The target was ribosomal protein S6 from Saccharomycetales.

Target sequence: MLYEIVGIARAVGKETATKETIEVLKTIGKQIIDNRGVVRDIKSWGIRPLPKIMKKHGDSYLYGSFFYLKFDASPGVQSEISRILRVDRRMIRSTVVKLGGESLKNTM

Starting binder sequence: GISKKDYKKARKEIKKAFEKEAKEKDKEKAKKEFTKKAEKVFKKYLSDEAWNNAKDAIERLFDMIYEGKSEKERKENAEKTWLYIDFYIEDYLQ

This is the structural model for those sequences.
């Protein structure tokens, strides 16, 4: 199944934020590949202001590092990646979108 | 925040406006039209000052669509950008 993730990692300084975003992407990318998935696209949107001060993992943030990941995987792998991102201390927020909506309509 | 019913209605209207205006090649024309339509929805619930603060952030998100130069890239970017705008709608209205 085809999925997209839009994520916002913490931005604790420009160089550190870039490194942490890459590390998060490597972590979930490895999880996908090790479980017979395919990474199709990765993009970084850079550091951008958040709509409000957000608290996560005991800290407050005004900025986040925005990234995108497109991949093929089983629902089980996607669910595990969502869990990894939810508990990762470097993550402020993530949203998973299932692109199979049009494909799901065709299979129905 | 606003009622769950009002939130769903506002979100639907903003999504409709986004989908329509994000098809435009001209970034400044598209952003202006999207912002105009979004303003009508947001100002039902936000003060003028709150909207002025939100407007800048929403316009910066809209600009993400046009960081891609091809039509294919802009279409893909629009789908991603909506997810971030949706996040902002939730935070500003709830």
């Amino acid at each position: 199944m085809l999925y997209e993730i839009v994520g916002i990692a913490r931005a604790v300084g420009k160089e550190t934020a870039t490194k942490e975003t890459i590390e998060v992407l490597k972590t979930i990318g490895k999880q996908i590949i090790d479980n017979r998935g395919v990474v199709r696209d990765i993009k970084s949107w850079g550091i951008r202001p958040l709509p409000k001060i957000m608290k996560k993992h005991g800290d407050s943030y005004l900025y986040g590092s925005f990234f995108y990941l497109k991949f093929d995987a089983s629902p089980g792998v996607q669910s595990e990646i969502s869990r990894i991102l939810r508990v990762d201390r470097r993550m402020i927020r993530s949203t998973v979108v299932k692109l199979g909506g049009e494909s799901l309509k065709n299979t129905m | 925040g606003i009622s769950k019913k009002d939130y769903k209605k506002a979100r639907k209207e903003i999504k409709k406006a986004f989908e329509k205006e994000a098809k435009e090649k001209d970034k400044e024309k598209a952003k202006k039209e999207f912002t105009k339509k979004a303003e009508k929805v947001f100002k039902k619930y936000l003060s003028d000052e709150a909207w002025n603060n939100a407007k800048d952030a929403i316009e910066r998100l809209f600009d993400m669509i046009y960081e891609g130069k091809s039509e294919k890239e802009r279409k893909e970017n629009a789908e991603k950008t909506w997810l971030y705008i949706d996040f902002y709608i939730e935070d500003y209205l709830q």

All structures and effects on binding reported here came from computation, not from experiment.

## Trial 1

Phe87→Trp: a better binder, by prediction. In binder helix 4, phenylalanine had rested against target Ile8, Pro51, Met54 and Arg93. Tryptophan kept Ile8 and Arg93 but exchanged the other two for Val6 and Ser94, so its larger ring may have covered the target's sheet better. This variant became the parent sequence.

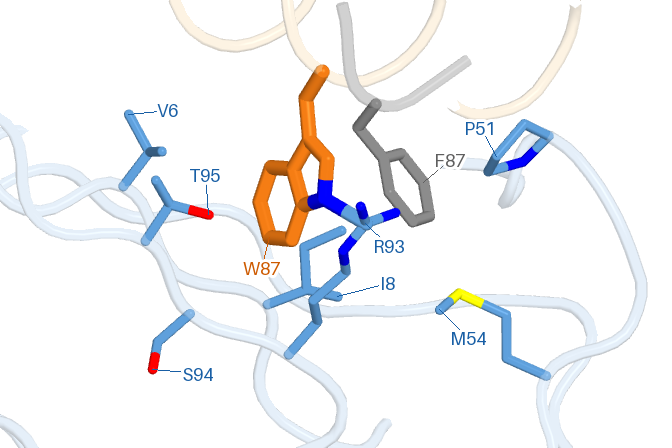
Phe87→Trp near Val6, Ile8, Pro51 and Arg93, with the old side chain gray, the new one orange and target residues blue. Throughout, dashed lines are the polar contacts of just the one model drawn; the text goes by what most predictions agree on, which may be fewer bonds.

## Trial 2

Met64→Val with Tyr84→Glu was predicted to be highly detrimental to binding. Met64, in helix 3, had lain against target Trp45 and Arg48. Tyr84, in helix 4, had covered target Val6, Ile8, Trp45 and Phe66 and hydrogen-bonded to the backbone of Gly7 and Phe67. The variant could not be placed reliably. Either shortening Met64 or putting a charge on that hydrophobic patch could have been responsible, and both mutations were dropped.

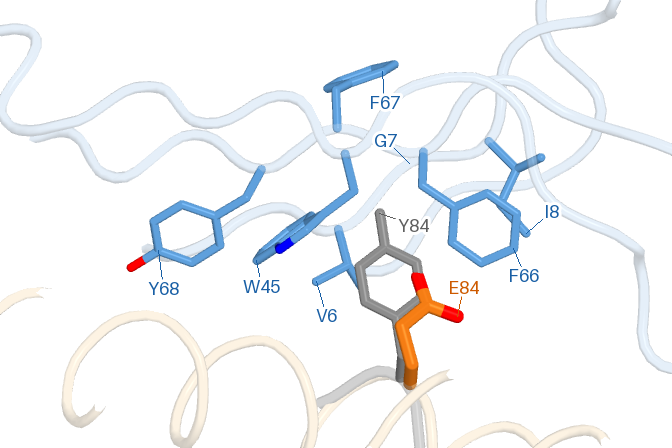
Tyr84→Glu, overlaid on the earlier pose, near target Val6, Ile8, Trp45 and Phe66.

## Trial 3

The Tyr88→Asp, Glu90→Asp variant was predicted to bind less avidly than the parent sequence. In helix 4, Tyr88 had leaned on target Pro51 and hydrogen-bonded to the Pro49 backbone, while Glu90 had formed a salt bridge with target Arg93. Aspartate lacks both the ring and the reach of these residues, but without a dependable pose their effects could not be separated. Neither mutation was kept.

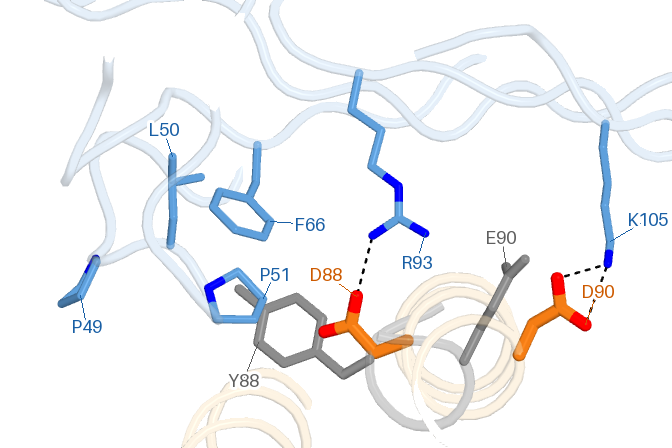
Tyr88→Asp and Glu90→Asp with target Pro49, Pro51 and Arg93.

## Trial 4

Computationally, the binder carrying Met64→Glu bound unfavorably compared with the parent sequence. Its position on the target became uncertain, and it was set aside. Although glutamate might have paired with target Arg48, the result suggested that methionine's nonpolar contact with Trp45 and Arg48 was worth more.

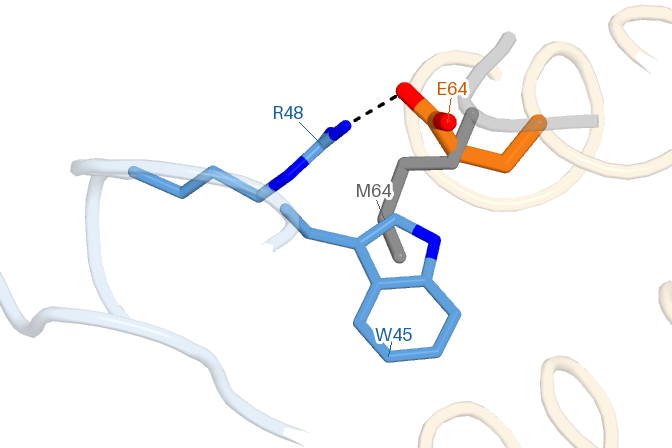
Met64→Glu beside target Trp45 and Arg48.

## Trial 5

According to the model, Asn53→Tyr likely diminished binding. Asn53, in helix 3, had made no lasting contact with the target, and the variant had no trustworthy pose, so the contacts offered no explanation. The parent sequence was retained.

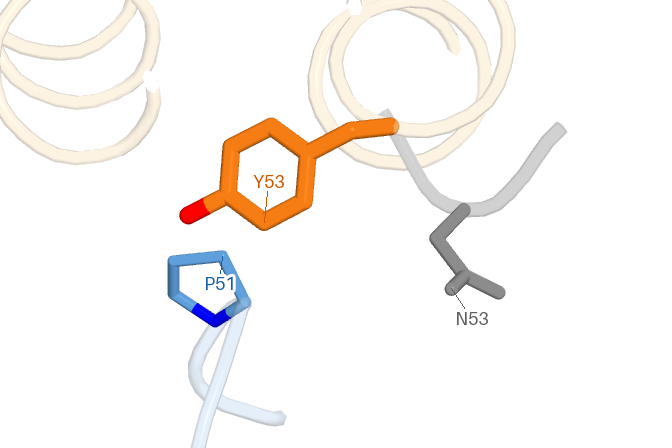
Asn53→Tyr with target Pro51.

## Trial 6

The Leu61→Ile mutation left predicted affinity about the same. This helix 3 leucine had only grazed target Phe66, whereas isoleucine settled against both Phe66 and Arg48. The position apparently accepted either hydrophobic shape, and the added contact brought no clear benefit. Leucine stayed.

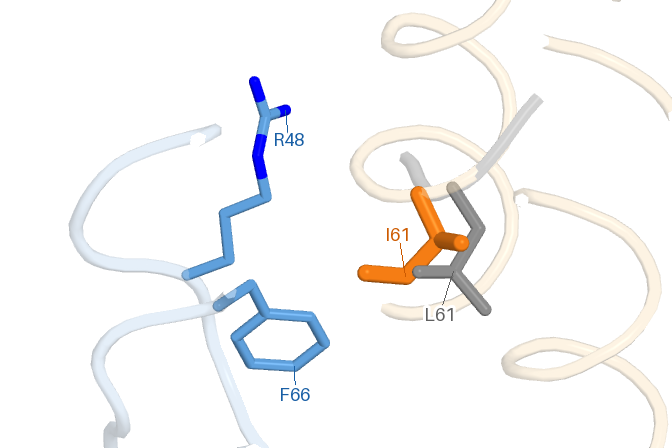
Leu61→Ile beside target Arg48 and Phe66.

## Trial 7

Glu90→Leu: a much worse binder in the model. Leucine could not replace the salt bridge to target Arg93, and no convincing complex emerged. This suggested that an acidic partner for the arginine mattered in this parent sequence, which was left unchanged.

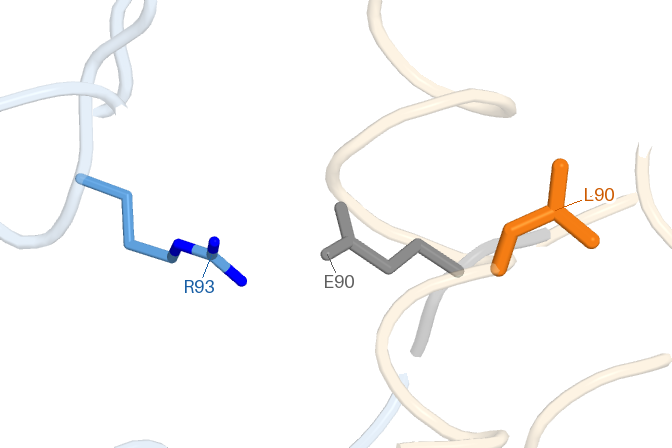
Glu90→Leu beside target Arg93.

## Trial 8

For modelled binding, Tyr84→Phe together with Trp87→Asp was strongly beneficial. Phe84 kept the packing against target Val6, Trp45 and Phe66, but lost Ile8 and, having no hydroxyl, the backbone hydrogen bonds. Asp87 gave up tryptophan's broad packing for salt bridges with target Arg93 and Lys105, and it both touched and hydrogen-bonded to Thr95.

Elsewhere, binder Glu90 lost its bridge to Arg93. Binder Ala57 reached target Pro51, and binder Met64 gained contact with Phe66 and a backbone hydrogen bond with Trp45. The binder seemed to have reseated, with a ring on the hydrophobic patch and an acid among the basic residues. Neither mutation could be credited alone, and both entered the parent sequence.

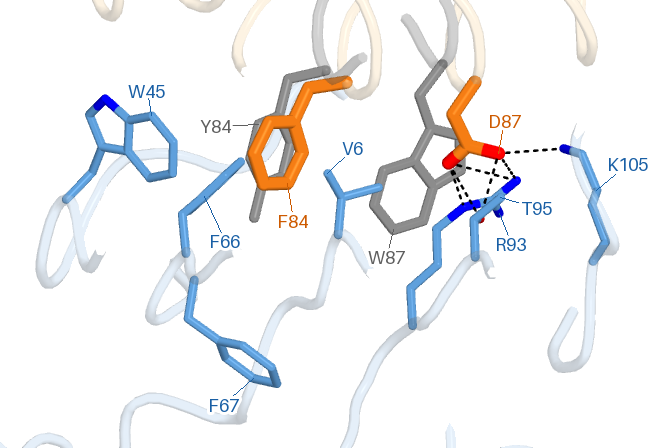
Tyr84→Phe and Trp87→Asp with target Val6, Trp45, Phe66, Arg93, Thr95 and Lys105.

## Trial 9

The Met64→Ile, Asp87→Glu variant was expected to bind far less avidly than the parent sequence, and it yielded no reliable pose. Branched isoleucine may have fitted poorly among target Trp45, Arg48 and Phe66, or the longer glutamate may have misaligned the links to Arg93, Thr95 and Lys105. Both mutations were discarded, conservative though they looked.

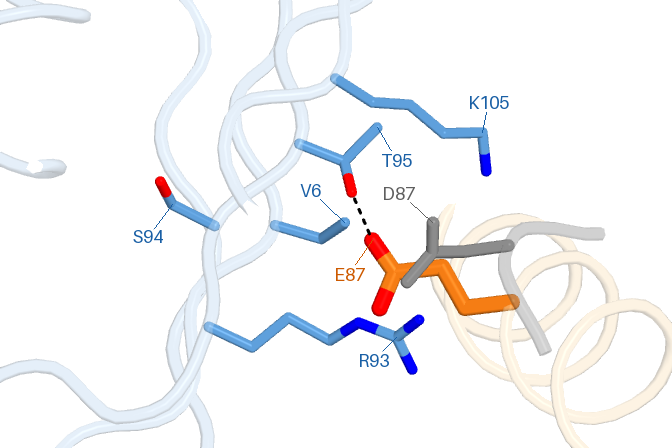
Asp87→Glu near target Arg93, Thr95 and Lys105.

## Trial 10

In the calculation, the binder carrying Asn77→Trp and Tyr88→Leu compared very unfavorably with the parent sequence. Asn77, in helix 4, had just brushed target Lys43 and Trp45, and Tyr88 had rested on Pro51. The variant's placement was unresolved. Crowding at position 77 and loss of the ring against the proline were both plausible causes, and neither mutation was carried forward.

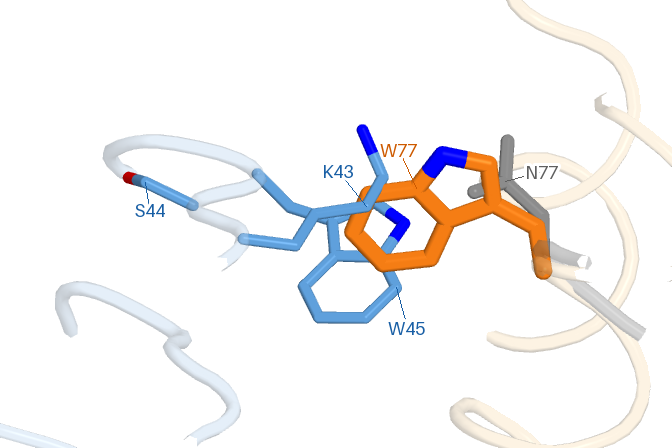
Asn77→Trp, overlaid on the earlier pose, near target Lys43 and Trp45.

## Trial 11

From what the model showed, Leu83→Arg likely had little effect on binding. In helix 4, leucine had contacted target Glu4, Val6 and Tyr68. Arginine formed a salt bridge with Glu4 and lay along Val6 and Val97, while binder Tyr88 gained contact with target Arg93. The new charge pair may simply have offset the loss of leucine's fit. Leu83 was kept.

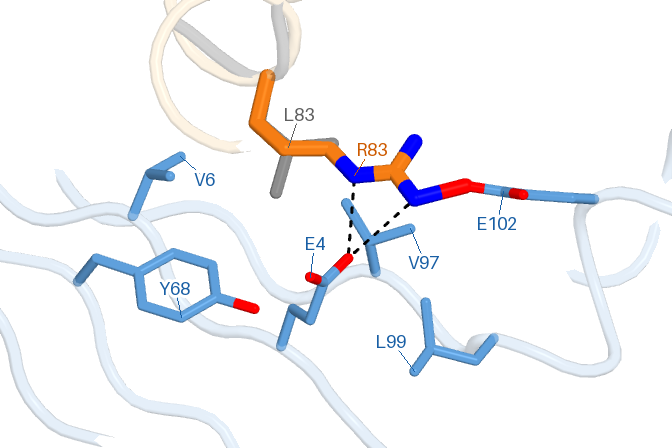
Leu83→Arg among target Glu4, Val6, Tyr68 and Val97.

## Trial 12

The Glu90→Gln and Asp91→Tyr mutations compromised predicted affinity. In helix 4, Glu90 had paired with target Lys105, and Asp91 with Lys52 and Arg93. Gln90 instead hydrogen-bonded to target Asn106, and Tyr91 touched and hydrogen-bonded to Lys52. Binder Asp87 also lost its bridge to Lys105, and binder Glu67 its contact with Trp45, although Leu61 gained one with Phe66. Neutral side chains seemed to be poor substitutes for acids on this basic surface, and the pair was dropped.

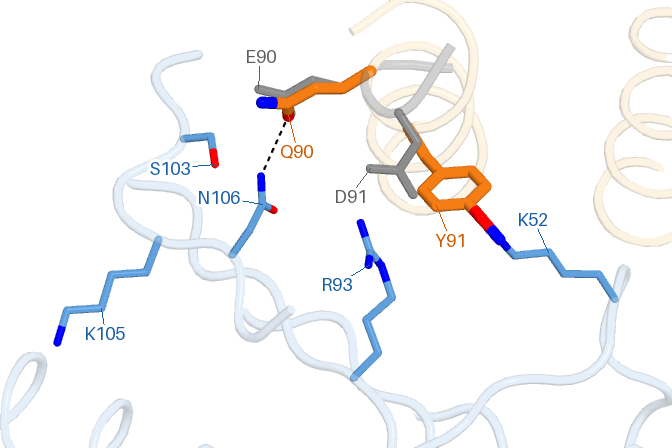
Glu90→Gln and Asp91→Tyr with target Lys52, Arg93, Lys105 and Asn106.

## Trial 13

Thr81→Val: essentially no change in computed binding. This helix 4 threonine had sat at the fringe of target Trp45. Valine, similar in size but nonpolar, made fuller contact with the ring, while binder Glu90 stopped packing against target Lys105. These small shifts apparently amounted to little, and threonine remained.

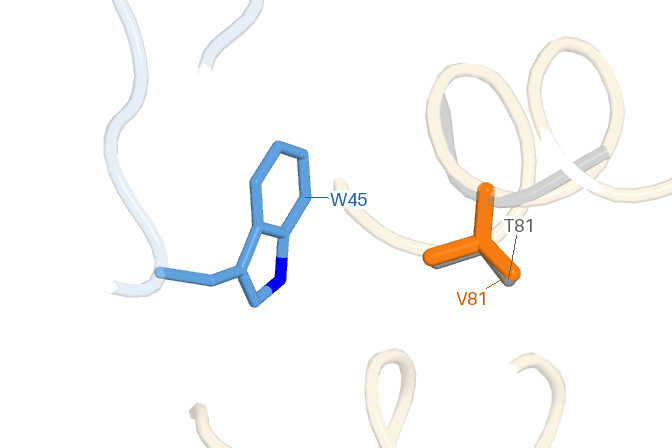
Thr81→Val beside target Trp45.

## Trial 14

Asn53→Tyr, now made in the parent sequence carrying Phe84 and Asp87, was predicted to be beneficial for binding. Neither residue at position 53 contacted the target consistently, so the contacts did not explain the gain. The reversal from trial 5 suggested that the effect depended on the rest of the binder. Tyr53 joined the parent sequence.

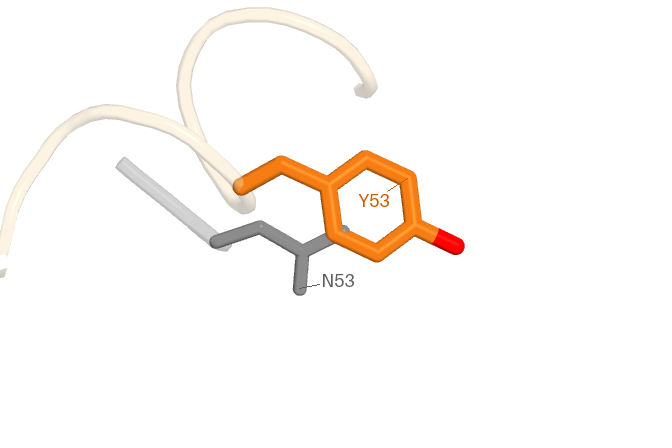
Asn53→Tyr, with no target residue close enough to be drawn.

## Trial 15

The Asn77→Arg variant was predicted to bind much less avidly than the parent sequence. It had no credible pose and was not kept. Asparagine had made only glancing contact with target Lys43 and Trp45. Since tryptophan here had also been part of a losing variant, limited room was a possible reason, perhaps compounded by repulsion between arginine and Lys43.

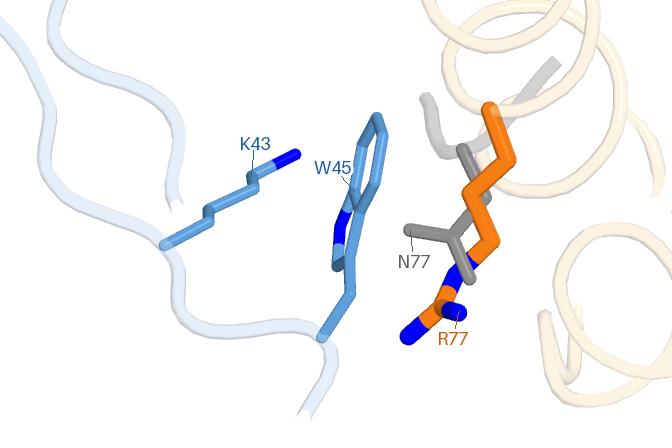
Asn77→Arg beside target Lys43 and Trp45.

## Trial 16

The binder carrying Lys80→Asn was computed to bind far more poorly than the parent sequence. From helix 4, lysine had stretched across target Lys43, Trp45 and Tyr68 and formed a salt bridge with Asp41. Short, neutral asparagine probably could do neither job, and the model found no firm placement for the variant. Lys80 stayed.

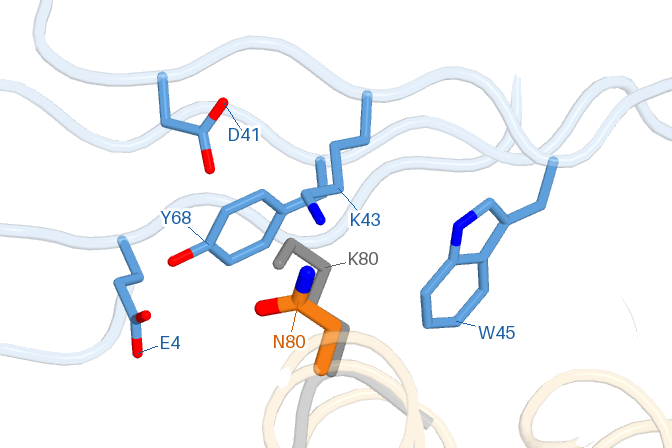
Lys80→Asn among target Asp41, Lys43, Trp45 and Tyr68.

## Trial 17

By the model's account, Asp87→Leu likely diminished binding greatly. Leucine still touched target Arg93 and Thr95, but lost the salt bridge to the first and the hydrogen bond to the second. New contacts of binder Tyr53 with target Lys52, and of binder Tyr88 with Met54, did not compensate. Although aromatic residues had served here earlier, this single mutation suggested that the present arrangement relied on aspartate's polar bonds. Asp87 was retained.

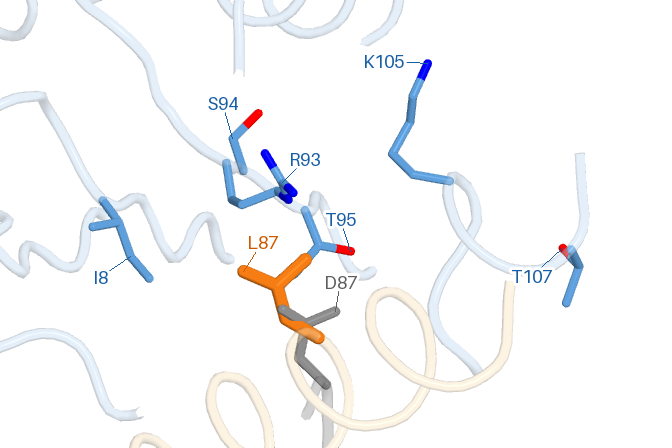
Asp87→Leu near target Arg93, Thr95 and Lys105.

## Trial 18

The Met64→Ala mutation severely compromised modelled affinity, and the complex was no longer well defined. Alanine could in principle still make the backbone hydrogen bond with target Trp45, but was too short to span Trp45, Arg48 and Phe66. Together with the earlier variants here, this pointed to a need for a long, flexible, nonpolar side chain. Methionine was kept.

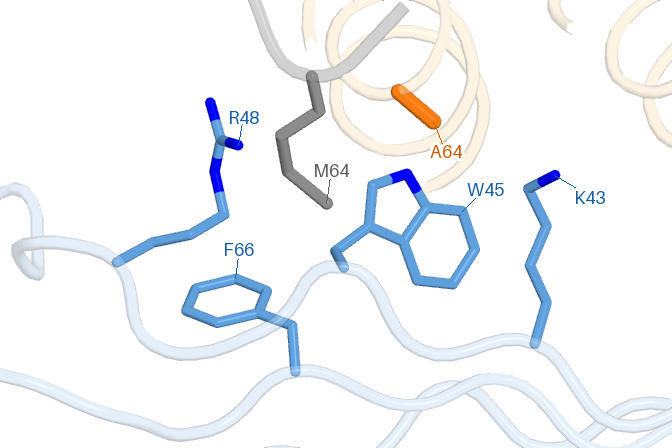
Met64→Ala near target Trp45, Arg48 and Phe66.

## Trial 19

Phe84→Ser: a far worse binder, as predicted by the model. Small, polar serine presumably left target Val6, Trp45 and Phe66 uncovered, and no reliable pose was found. The result agreed with the loss seen when glutamate replaced the ring in trial 2. The parent sequence stood.

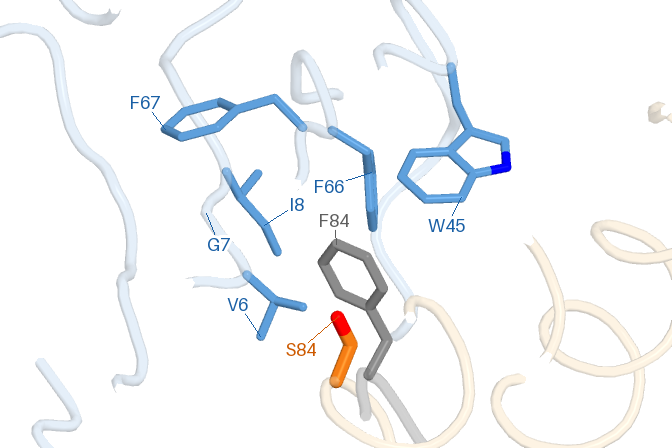
Phe84→Ser, overlaid on the earlier pose, near target Val6, Trp45 and Phe66.

## The final design

The best design overall came from trial 14 and differed from the start by Asn53→Tyr, Tyr84→Phe and Phe87→Asp. It was predicted to bind far better than the starting binder, with a confidently modelled interface.

Final binder sequence: GISKKDYKKARKEIKKAFEKEAKEKDKEKAKKEFTKKAEKVFKKYLSDEAWNYAKDAIERLFDMIYEGKSEKERKENAEKTWLFIDDYIEDYLQ

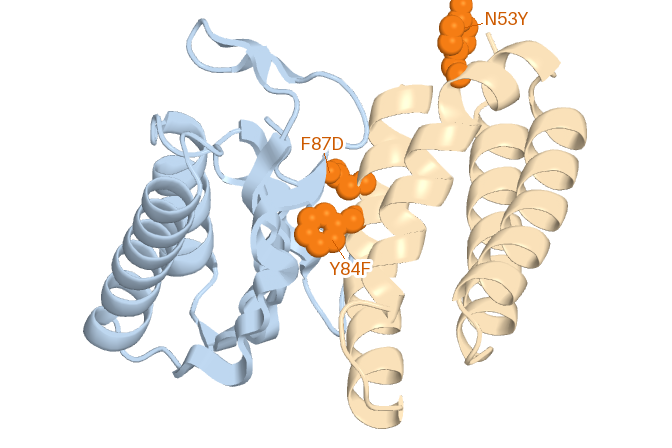
The final complex, with the target pale blue, the binder pale orange and the side chains that differ from the start as orange spheres.

## What the predictions favored

The predictions favored firm nonpolar cover for Val6, Trp45 and Phe66 on the target's sheet. This came from an aromatic ring at binder position 84 and from methionine at 64, which also lay against target Arg48. Beside them, binder Lys80 supplied both length to cross Trp45 and Tyr68 and a positive charge for Asp41. Binder Glu67 paired with target Arg48, while Ala57, Leu61 and Tyr88 surrounded target Pro51. Both variants lacking the Tyr88 ring fared worse, though each carried a second mutation.

The target's basic residues were best met by acids: binder Asp87 at Arg93 and Thr95, Asp91 at Lys52 and Arg93, and Glu90 near Lys105. Binder positions 61, 81 and 83 were more forgiving, accepting isoleucine, valine and arginine respectively without predicted gain. Tyr53 helped only in the later background, for reasons the contacts did not reveal.

The predictions argued against small or charged replacements at binder positions 64 and 84, shortening and neutralizing Lys80, placing large side chains at 77, and removing the acids that faced the target's basic patch.